The starting design was a 124-residue nanobody modelled against a glutathione S-transferase from Pentapetalae, with CDR3 supplying most of the interface. All structures and binding effects described here came from computation and should not be taken as experimental results.

Target sequence: MAGKVILLDFWPSMFGMRCRIALALKGIQYEYKEEDLRNKSDLLLQMNPIHKKIPVLVHDGKPVCESLIILHYIDETWPDKCPLLPSDPYQRAQARFWADYVDKKFYDLGRKVWTTKGEEQEMGKKELIGSIKLLEGELGDKPFFGGEKLGFVDIALVPFTTWFHAYEVCGSFSIEAQCPKLMAWTKRCLEIECVSKSLADPHKVCDFVLQLKKALGIE

Starting design: EVQLVESGGGLVQPGGSLRLSCAASGFTFSSYFMSWVRQAPGKGLEWIGRINTVGSTKYNPSLESLVTISRDNSKNTLYLQMNSLRAEDTATYYCAREYLDIMKDFFNLEPDVWGQGTTVTVSS

Modelled complex:
């Protein structure tokens, strides 16, 4: 399994950040390739011709697409160091459920907050807070979603916290004030070097979002 | 169920005007960019323009003088006003919902839901 590993990525992508964290936790050396999504590389188009999306993990010239599939691939390919998923089938199924929830529900709620205004934005803010509180319920008294150690759900979710500042600015509200349990969990995750070095700077993400809002005419 | 239903098509004389409507249901209309696309008989799809969540529009430059796109978020309705119609504007007109996926394309807005279309015939 020694071989060349390349990650095709986009710096503010929470899906790309998942892969950065997993590779760092496994101690895997890789070449990071930043994509210009307005002018996608020939390599990206070759390796993910179906969706043409990042992230893409290229391992010995072979592509793996979709961030959660990539996490699974990393965990199976390098199983001895820092297992991401539990061995128990029910616990594995639960981890997959919550990661799927993040992709299918949580992502779109954040997008509603920064892309709308007025009453629709207010509804999005309330729904996002509600979704965070649901996740706080799953966290319970555990330090991480993986239990005593950071696991698959933590890796799937923590990159989304890098966009929270942008949401707070765009929506004029505080996630930190309303969701202290998840924010405490975020801080615990950031104390892990492999996590903190893999995440985008929340202030740079906010600057990016504000520039994007202007370009899309949302102001 | 997400649905877009166009109406208002029909026969109109050259030089006339027509307003098409698109009724949206099954989703939060006010949170999406919306667009109009047309297809003349025997031809490919031609993008007309789009409207963002706050009412700002962009148009195909070749159609800009002909059309105005608007929306009424309280009625979940998208509109296309067409003026000074010509025979070459005969087409099926579709409304579409745009999905914003910045992780795929920076400014790529792609239709993810289409209506069935309404036919406009410009003939004397």
């Amino acid at each position: 399994m020694a071989g060349k590993v390349i990650l095709l990525d986009f710096w503010p992508s929470m899906f790309g950040m998942r892969c950065r964290i997993a590779l760092a936790l496994k101690g895997i050396q890789y070449e990071y390739k930043e994509e210009d999504l307005r002018n996608k590389s020939d390599l990206l188009l070759q390796m993910n011709p179906i969706h043409k999306k990042i992230p893409v993990l290229v391992h010995d010239g072979k592509p793996v697409c979709e961030s959660l599939i990539i996490l699974h691939y990393i965990d199976e390919t390098w199983p001895d160091k820092c297992p991401l998923l539990p061995s128990d089938p029910y616990q594995r199924a639960q981890a997959r459920f919550w990661a799927d929830y993040v992709d299918k529900k949580f992502y779109d709620l954040g997008r509603k907050v920064w892309t709308t205004k007025g009453e629709e934005q207010e509804m999005g803010k309330k729904e996002l807070i509600g979704s965070i509180k649901l996740l706080e319920g799953e966290l319970g008294d555990k330090p991480f979603f993986g239990g005593e150690k950071l696991g698959f759900v933590d890796i799937a979710l923590v990159p989304f916290t890098t966009w929270f500042h942008a949401y707070e600015v765009c929506g004029s509200f505080s996630i930190e004030a309303q969701c202290p349990k998840l924010m405490a969990w975020t801080k615990r995750c950031l104390e892990i070097e492999c996590v903190s070095k893999s995440l985008a700077d929340p202030h740079k993400v906010c600057d990016f979002v504000l520039q994007l809002k202007k370009a899309l005419g949302i102001e | 169920e997400v649905q877009l239903v166009e109406s208002g098509g029909g026969l109109v004389q050259p030089g006339g005007s027509l307003r098409l409507s698109c009724a949206a249901s099954g989703f939060t209309f006010s949170s999406y960019f919306m667009s109009w696309v047309r297809q003349a008989p025997g031809k490919g799809l031609e993008w007309i323009g789009r409207i963002n969540t706050v009412g700002s529009t962009k148009y195909n430059p070749s159609l800009e003088s002909l059309v105005t796109i608007s929306r009424d978020n309280s009625k979940n309705t998208l509109y296309l006003q067409m003026n000074s119609l010509r025979a070459e504007d005969t087409a099926t007109y579709y409304c579409a919902r745009e999905y914003l996926d910045i992780m795929k394309d920076f400014f790529n807005l792609e239709p993810d839901v289409w209506g069935q279309g309404t036919t406009v015939t410009v003939s004397s």

Numbering is sequential along each chain and follows no antibody scheme. In CDR3, binder L100, I102, M103, F106 and F107 covered a largely hydrophobic surface including target F10, F15, W114, W163, F208 and L212. Binder D101 and D105 formed salt bridges with target K53 and K40, respectively. CDR2 hydrogen-bonded to the backbone of target loops, while CDR1 reached target E120, L216 and I218. This design was the first reference, the best so far against which replacements were judged.

## Round 1: D101G+F107Y

Binder D101 had paired with target K53, and binder F107 had rested against target R38, L212 and A215. The double replacement ranked worse. It could not be placed reliably; losing the salt bridge is a plausible cause, although the two changes were not separated.

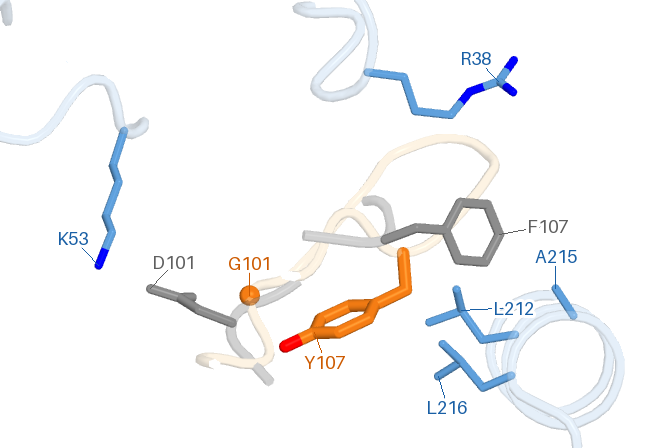
D101G+F107Y with target R38, K53, L212, A215 and L216, showing old side chains in gray, new ones in orange and target residues in blue. Here and below, any dashes link polar atoms that lie close in one sampled model; the description keeps to bonds found in a majority of the models.

## Round 2: F106D

The ring of binder F106 had contacted target F10, R38, F208 and L212. Aspartate was predicted to be neutral, and the reference stood. Only the contact with target R38 remained, so attraction to that arginine may have offset the lost hydrophobic packing.

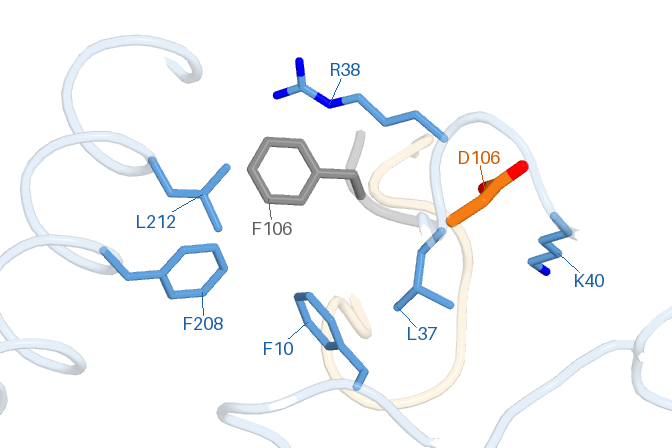
F106D with target F10, L37, R38, K40, F208 and L212.

## Round 3: F106Y

The same binder ring, lying among target F10, R38, F208 and L212, received a hydroxyl. This variant outperformed the reference in silico and replaced it. Binder Y106 touched target R38 and L212, and binder I102 gained contact with target W114. Tyrosine may suit this partly charged, partly hydrophobic site by combining a ring with a polar tip.

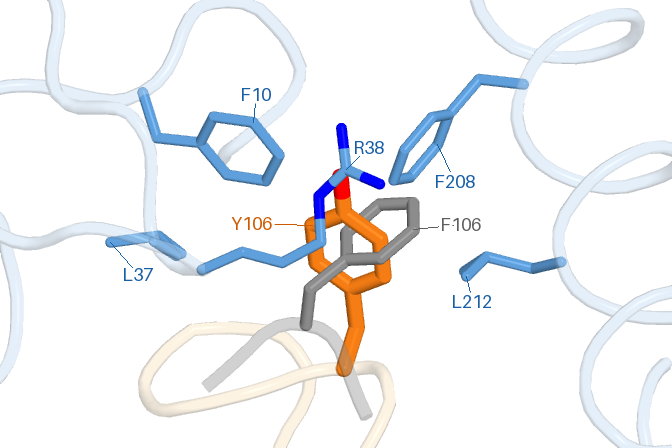
F106Y with target F10, L37, R38, F208 and L212.

## Round 4: T53F

In CDR2, binder T53 had hydrogen-bonded to the backbone of target T115 and leaned on T116. Phenylalanine was predicted to weaken binding greatly and was dropped. No dependable pose emerged, perhaps because the ring is bulky and cannot make that bond.

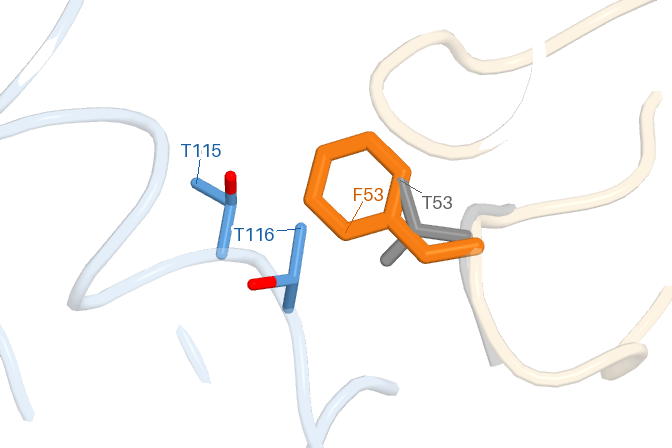
T53F laid onto the earlier design's pose, with target T115 and T116.

## Round 5: S31N+N52Q

Binder S31 had only grazed target K112 and T116, whereas binder N52 had hydrogen-bonded to the backbone of target L216 and G217. The pair ranked far worse, and its placement was uncertain. The longer glutamine may have misaligned those bonds, but S31N could also have contributed.

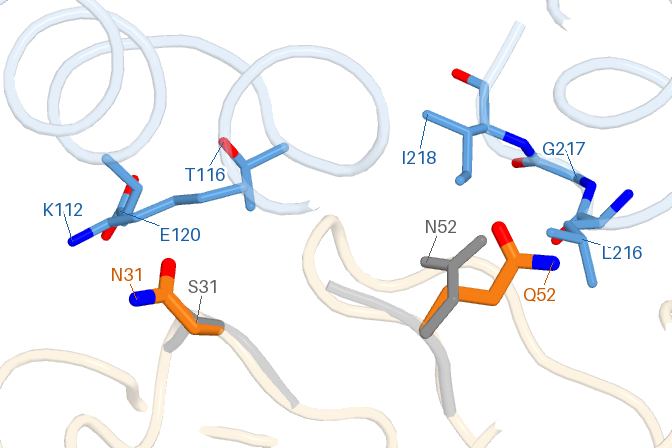
S31N+N52Q laid onto the earlier design's pose, with target K112, T116, E120, L216, G217 and I218.

## Round 6: S30N+F33V

In CDR1, binder S30 had touched target E120, and binder F33 had covered target L216 and I218. Together the replacements were predicted to be strongly deleterious. Without a trustworthy pose, one tentative explanation is that valine was too short to reach the hydrophobic pair.

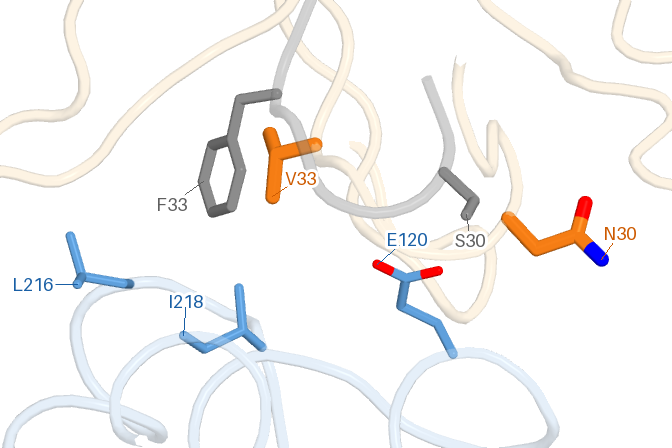
S30N+F33V with target E120, L216 and I218.

## Round 7: T28S+V54I

Binder T28 had brushed target K112, while binder V54 had lain against target K117. The combination was expected to enhance affinity and became the reference. Binder S28 hydrogen-bonded to target E120, and binder I54 stayed against target K117. Elsewhere, binder Y106 picked up target F208, while binder I102 lost target L212. Either the new bond or fuller packing by isoleucine could explain the gain.

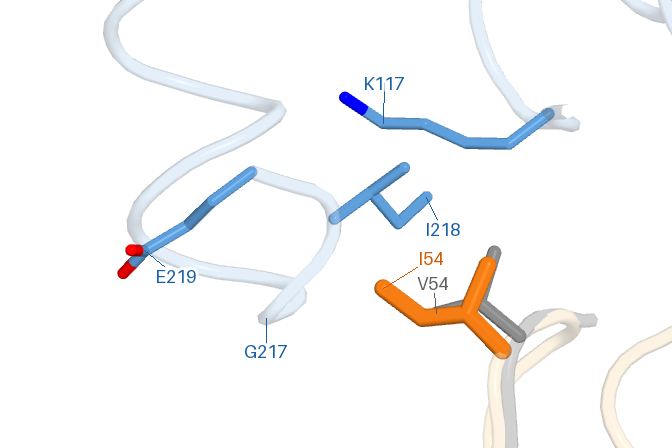
V54I with target K117, G217, I218 and E219.

## Round 8: S28A

Alanine removed the hydroxyl through which binder S28 had bonded to target E120. The variant ranked about the same, and serine was retained. Binder A28 scarcely reached E120, while binder Y99 gained a hydrogen bond to target D108. The serine's bond was therefore probably either minor or compensated.

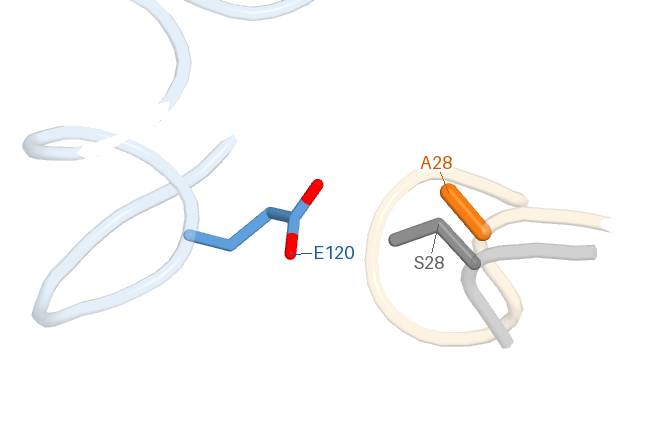
S28A with target E120.

## Round 9: S30R+D101Q

Binder S30 had hydrogen-bonded to target E120, and binder D101 had paired with target K53. This variant underperformed the reference by a wide margin in silico. Binder R30 formed a salt bridge with E120, but binder Q101 only skimmed target K40, K52 and K53. Binder M103 lost target S13 and F15, and binder K104 lost its backbone bond to target K40. New CDR1 contacts, including some with target R111, apparently could not make up for a loosened CDR3.

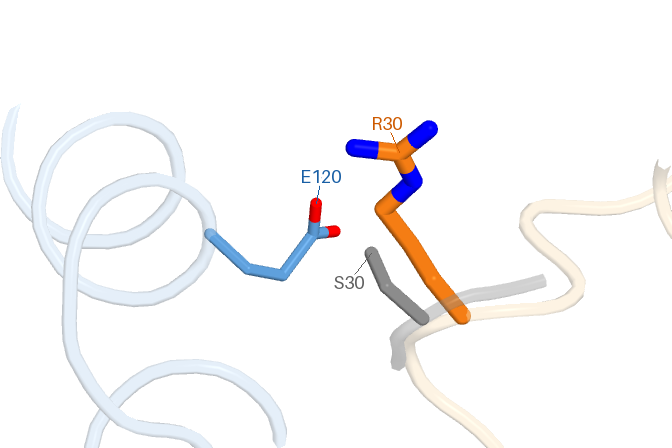
S30R with target E120.

## Round 10: T53L

Leucine replaced binder T53, which had still bonded to the backbone of target T115 and touched T116. A large reduction in affinity was expected, so threonine stayed. The variant had no reliable placement. Taken with T53F, this suggests that the position needs a small side chain, a hydroxyl, or both.

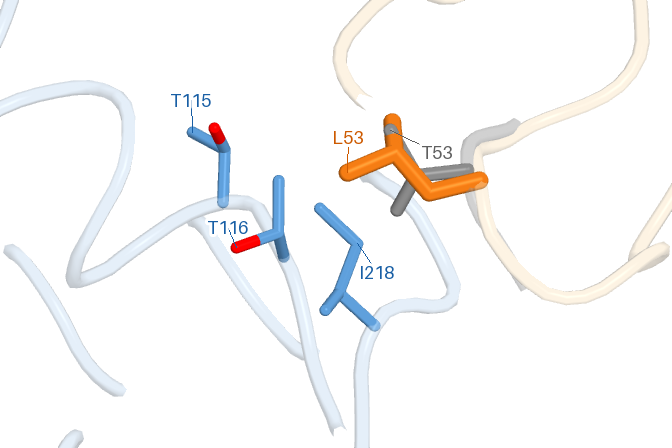
T53L laid onto the earlier design's pose, with target T115, T116 and I218.

## Round 11: D105N+F107Q

In the reference, binder D105 had made only glancing contact with target L37, R38 and K40, and binder F107 had rested on target R38 and A215. The two amides were predicted to strengthen binding greatly and were carried forward. Binder N105 hydrogen-bonded to target K40, while binder Q107 merely brushed target L212, A215 and L216. Binder D101 and the backbone of I102 gained hydrogen bonds to target Y107, although I102 left target W163. CDR3 may have settled more favorably, but neither replacement can be credited alone.

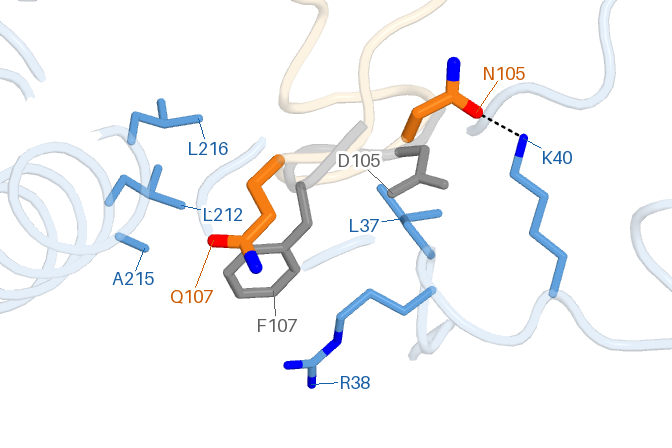
D105N+F107Q with target L37, R38, K40, L212, A215 and L216.

## Round 12: E98D

Binder E98 had made no persistent contact with the target. Shortening it was predicted to be strongly deleterious, and the reference was kept. Aspartate made no lasting contact either, yet binder D101 and I102 lost their bonds to target Y107. Binder I102 regained target W163, and binder Y106 added contacts with target L37 and R38. Direct contacts do not explain the result; glutamate may support the shape of CDR3.

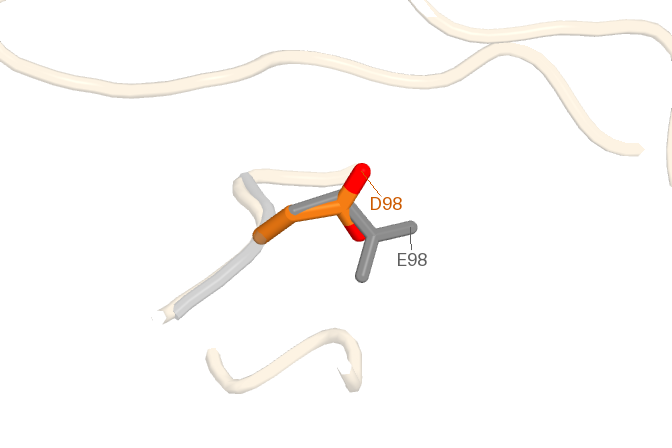
E98D, with no target residue close enough to be drawn.

## Round 13: F33L+I102T

Binder F33 had covered target L216 and I218. Binder I102 had nestled among target W114, F208 and L212, its backbone bonded to target Y107. The variant ranked far worse and gave no convincing pose. Both replacements reduced hydrophobic surface, and either could have been responsible.

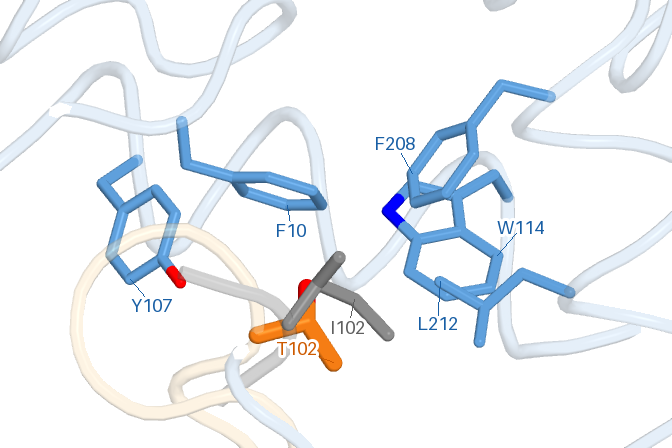
I102T with target F10, Y107, W114, F208 and L212.

## Round 14: I54D

Binder I54 had sat against target K117 and I218. Aspartate was expected to reduce affinity sharply and was not kept. It only grazed target E219, and CDR3 traded packing with target R111, Y107 and F208 for W163 and L37. Lost nonpolar contact and repulsion from E219 are likely reasons, despite the nearby lysine.

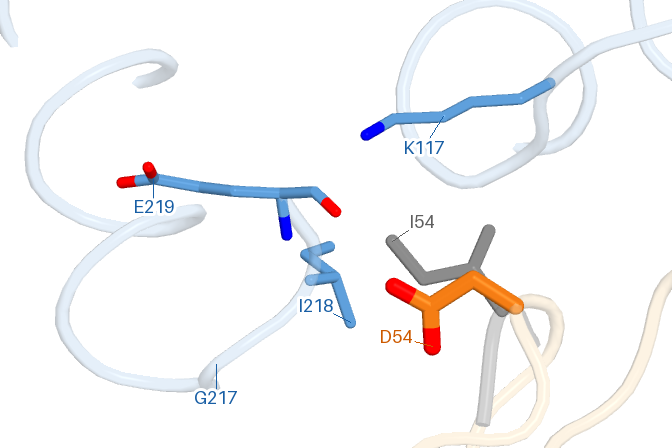
I54D with target K117, G217, I218 and E219.

## What the predictions favor

The best design overall was the round 11 variant, carrying T28S+V54I+D105N+F106Y+F107Q. It ranked far better than the start, and its interface was predicted with confidence.

Final design: EVQLVESGGGLVQPGGSLRLSCAASGFSFSSYFMSWVRQAPGKGLEWIGRINTIGSTKYNPSLESLVTISRDNSKNTLYLQMNSLRAEDTATYYCAREYLDIMKNYQNLEPDVWGQGTTVTVSS

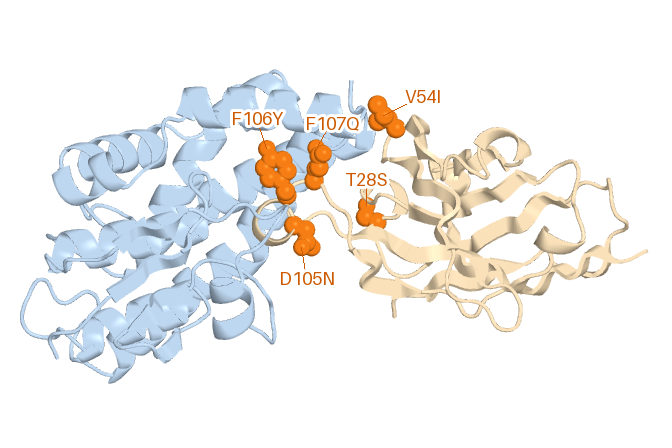
The final complex, with the target in pale blue, the binder in pale orange and side chains that differ from the start as orange spheres.

The predictions favor a binder whose hydrophobic L100, I102 and M103 cover the target's aromatic surface, with an acidic D101 engaging target K53 and Y107. Around that core, they favor binder E98, tyrosine at 106, and the amide pair N105 and Q107. Along the target's loops, they favor an aromatic binder F33, the compact backbone-bonding N52 and T53, and an aliphatic residue at 54, while position 28 accepts serine or alanine. They argue against bulky hydrophobic residues at binder position 53, aspartate at 54 and a shorter acid at 98. Shrinking binder F33 or I102, lengthening N52 and removing the charge of D101 also look unfavorable, though that evidence came only from paired replacements.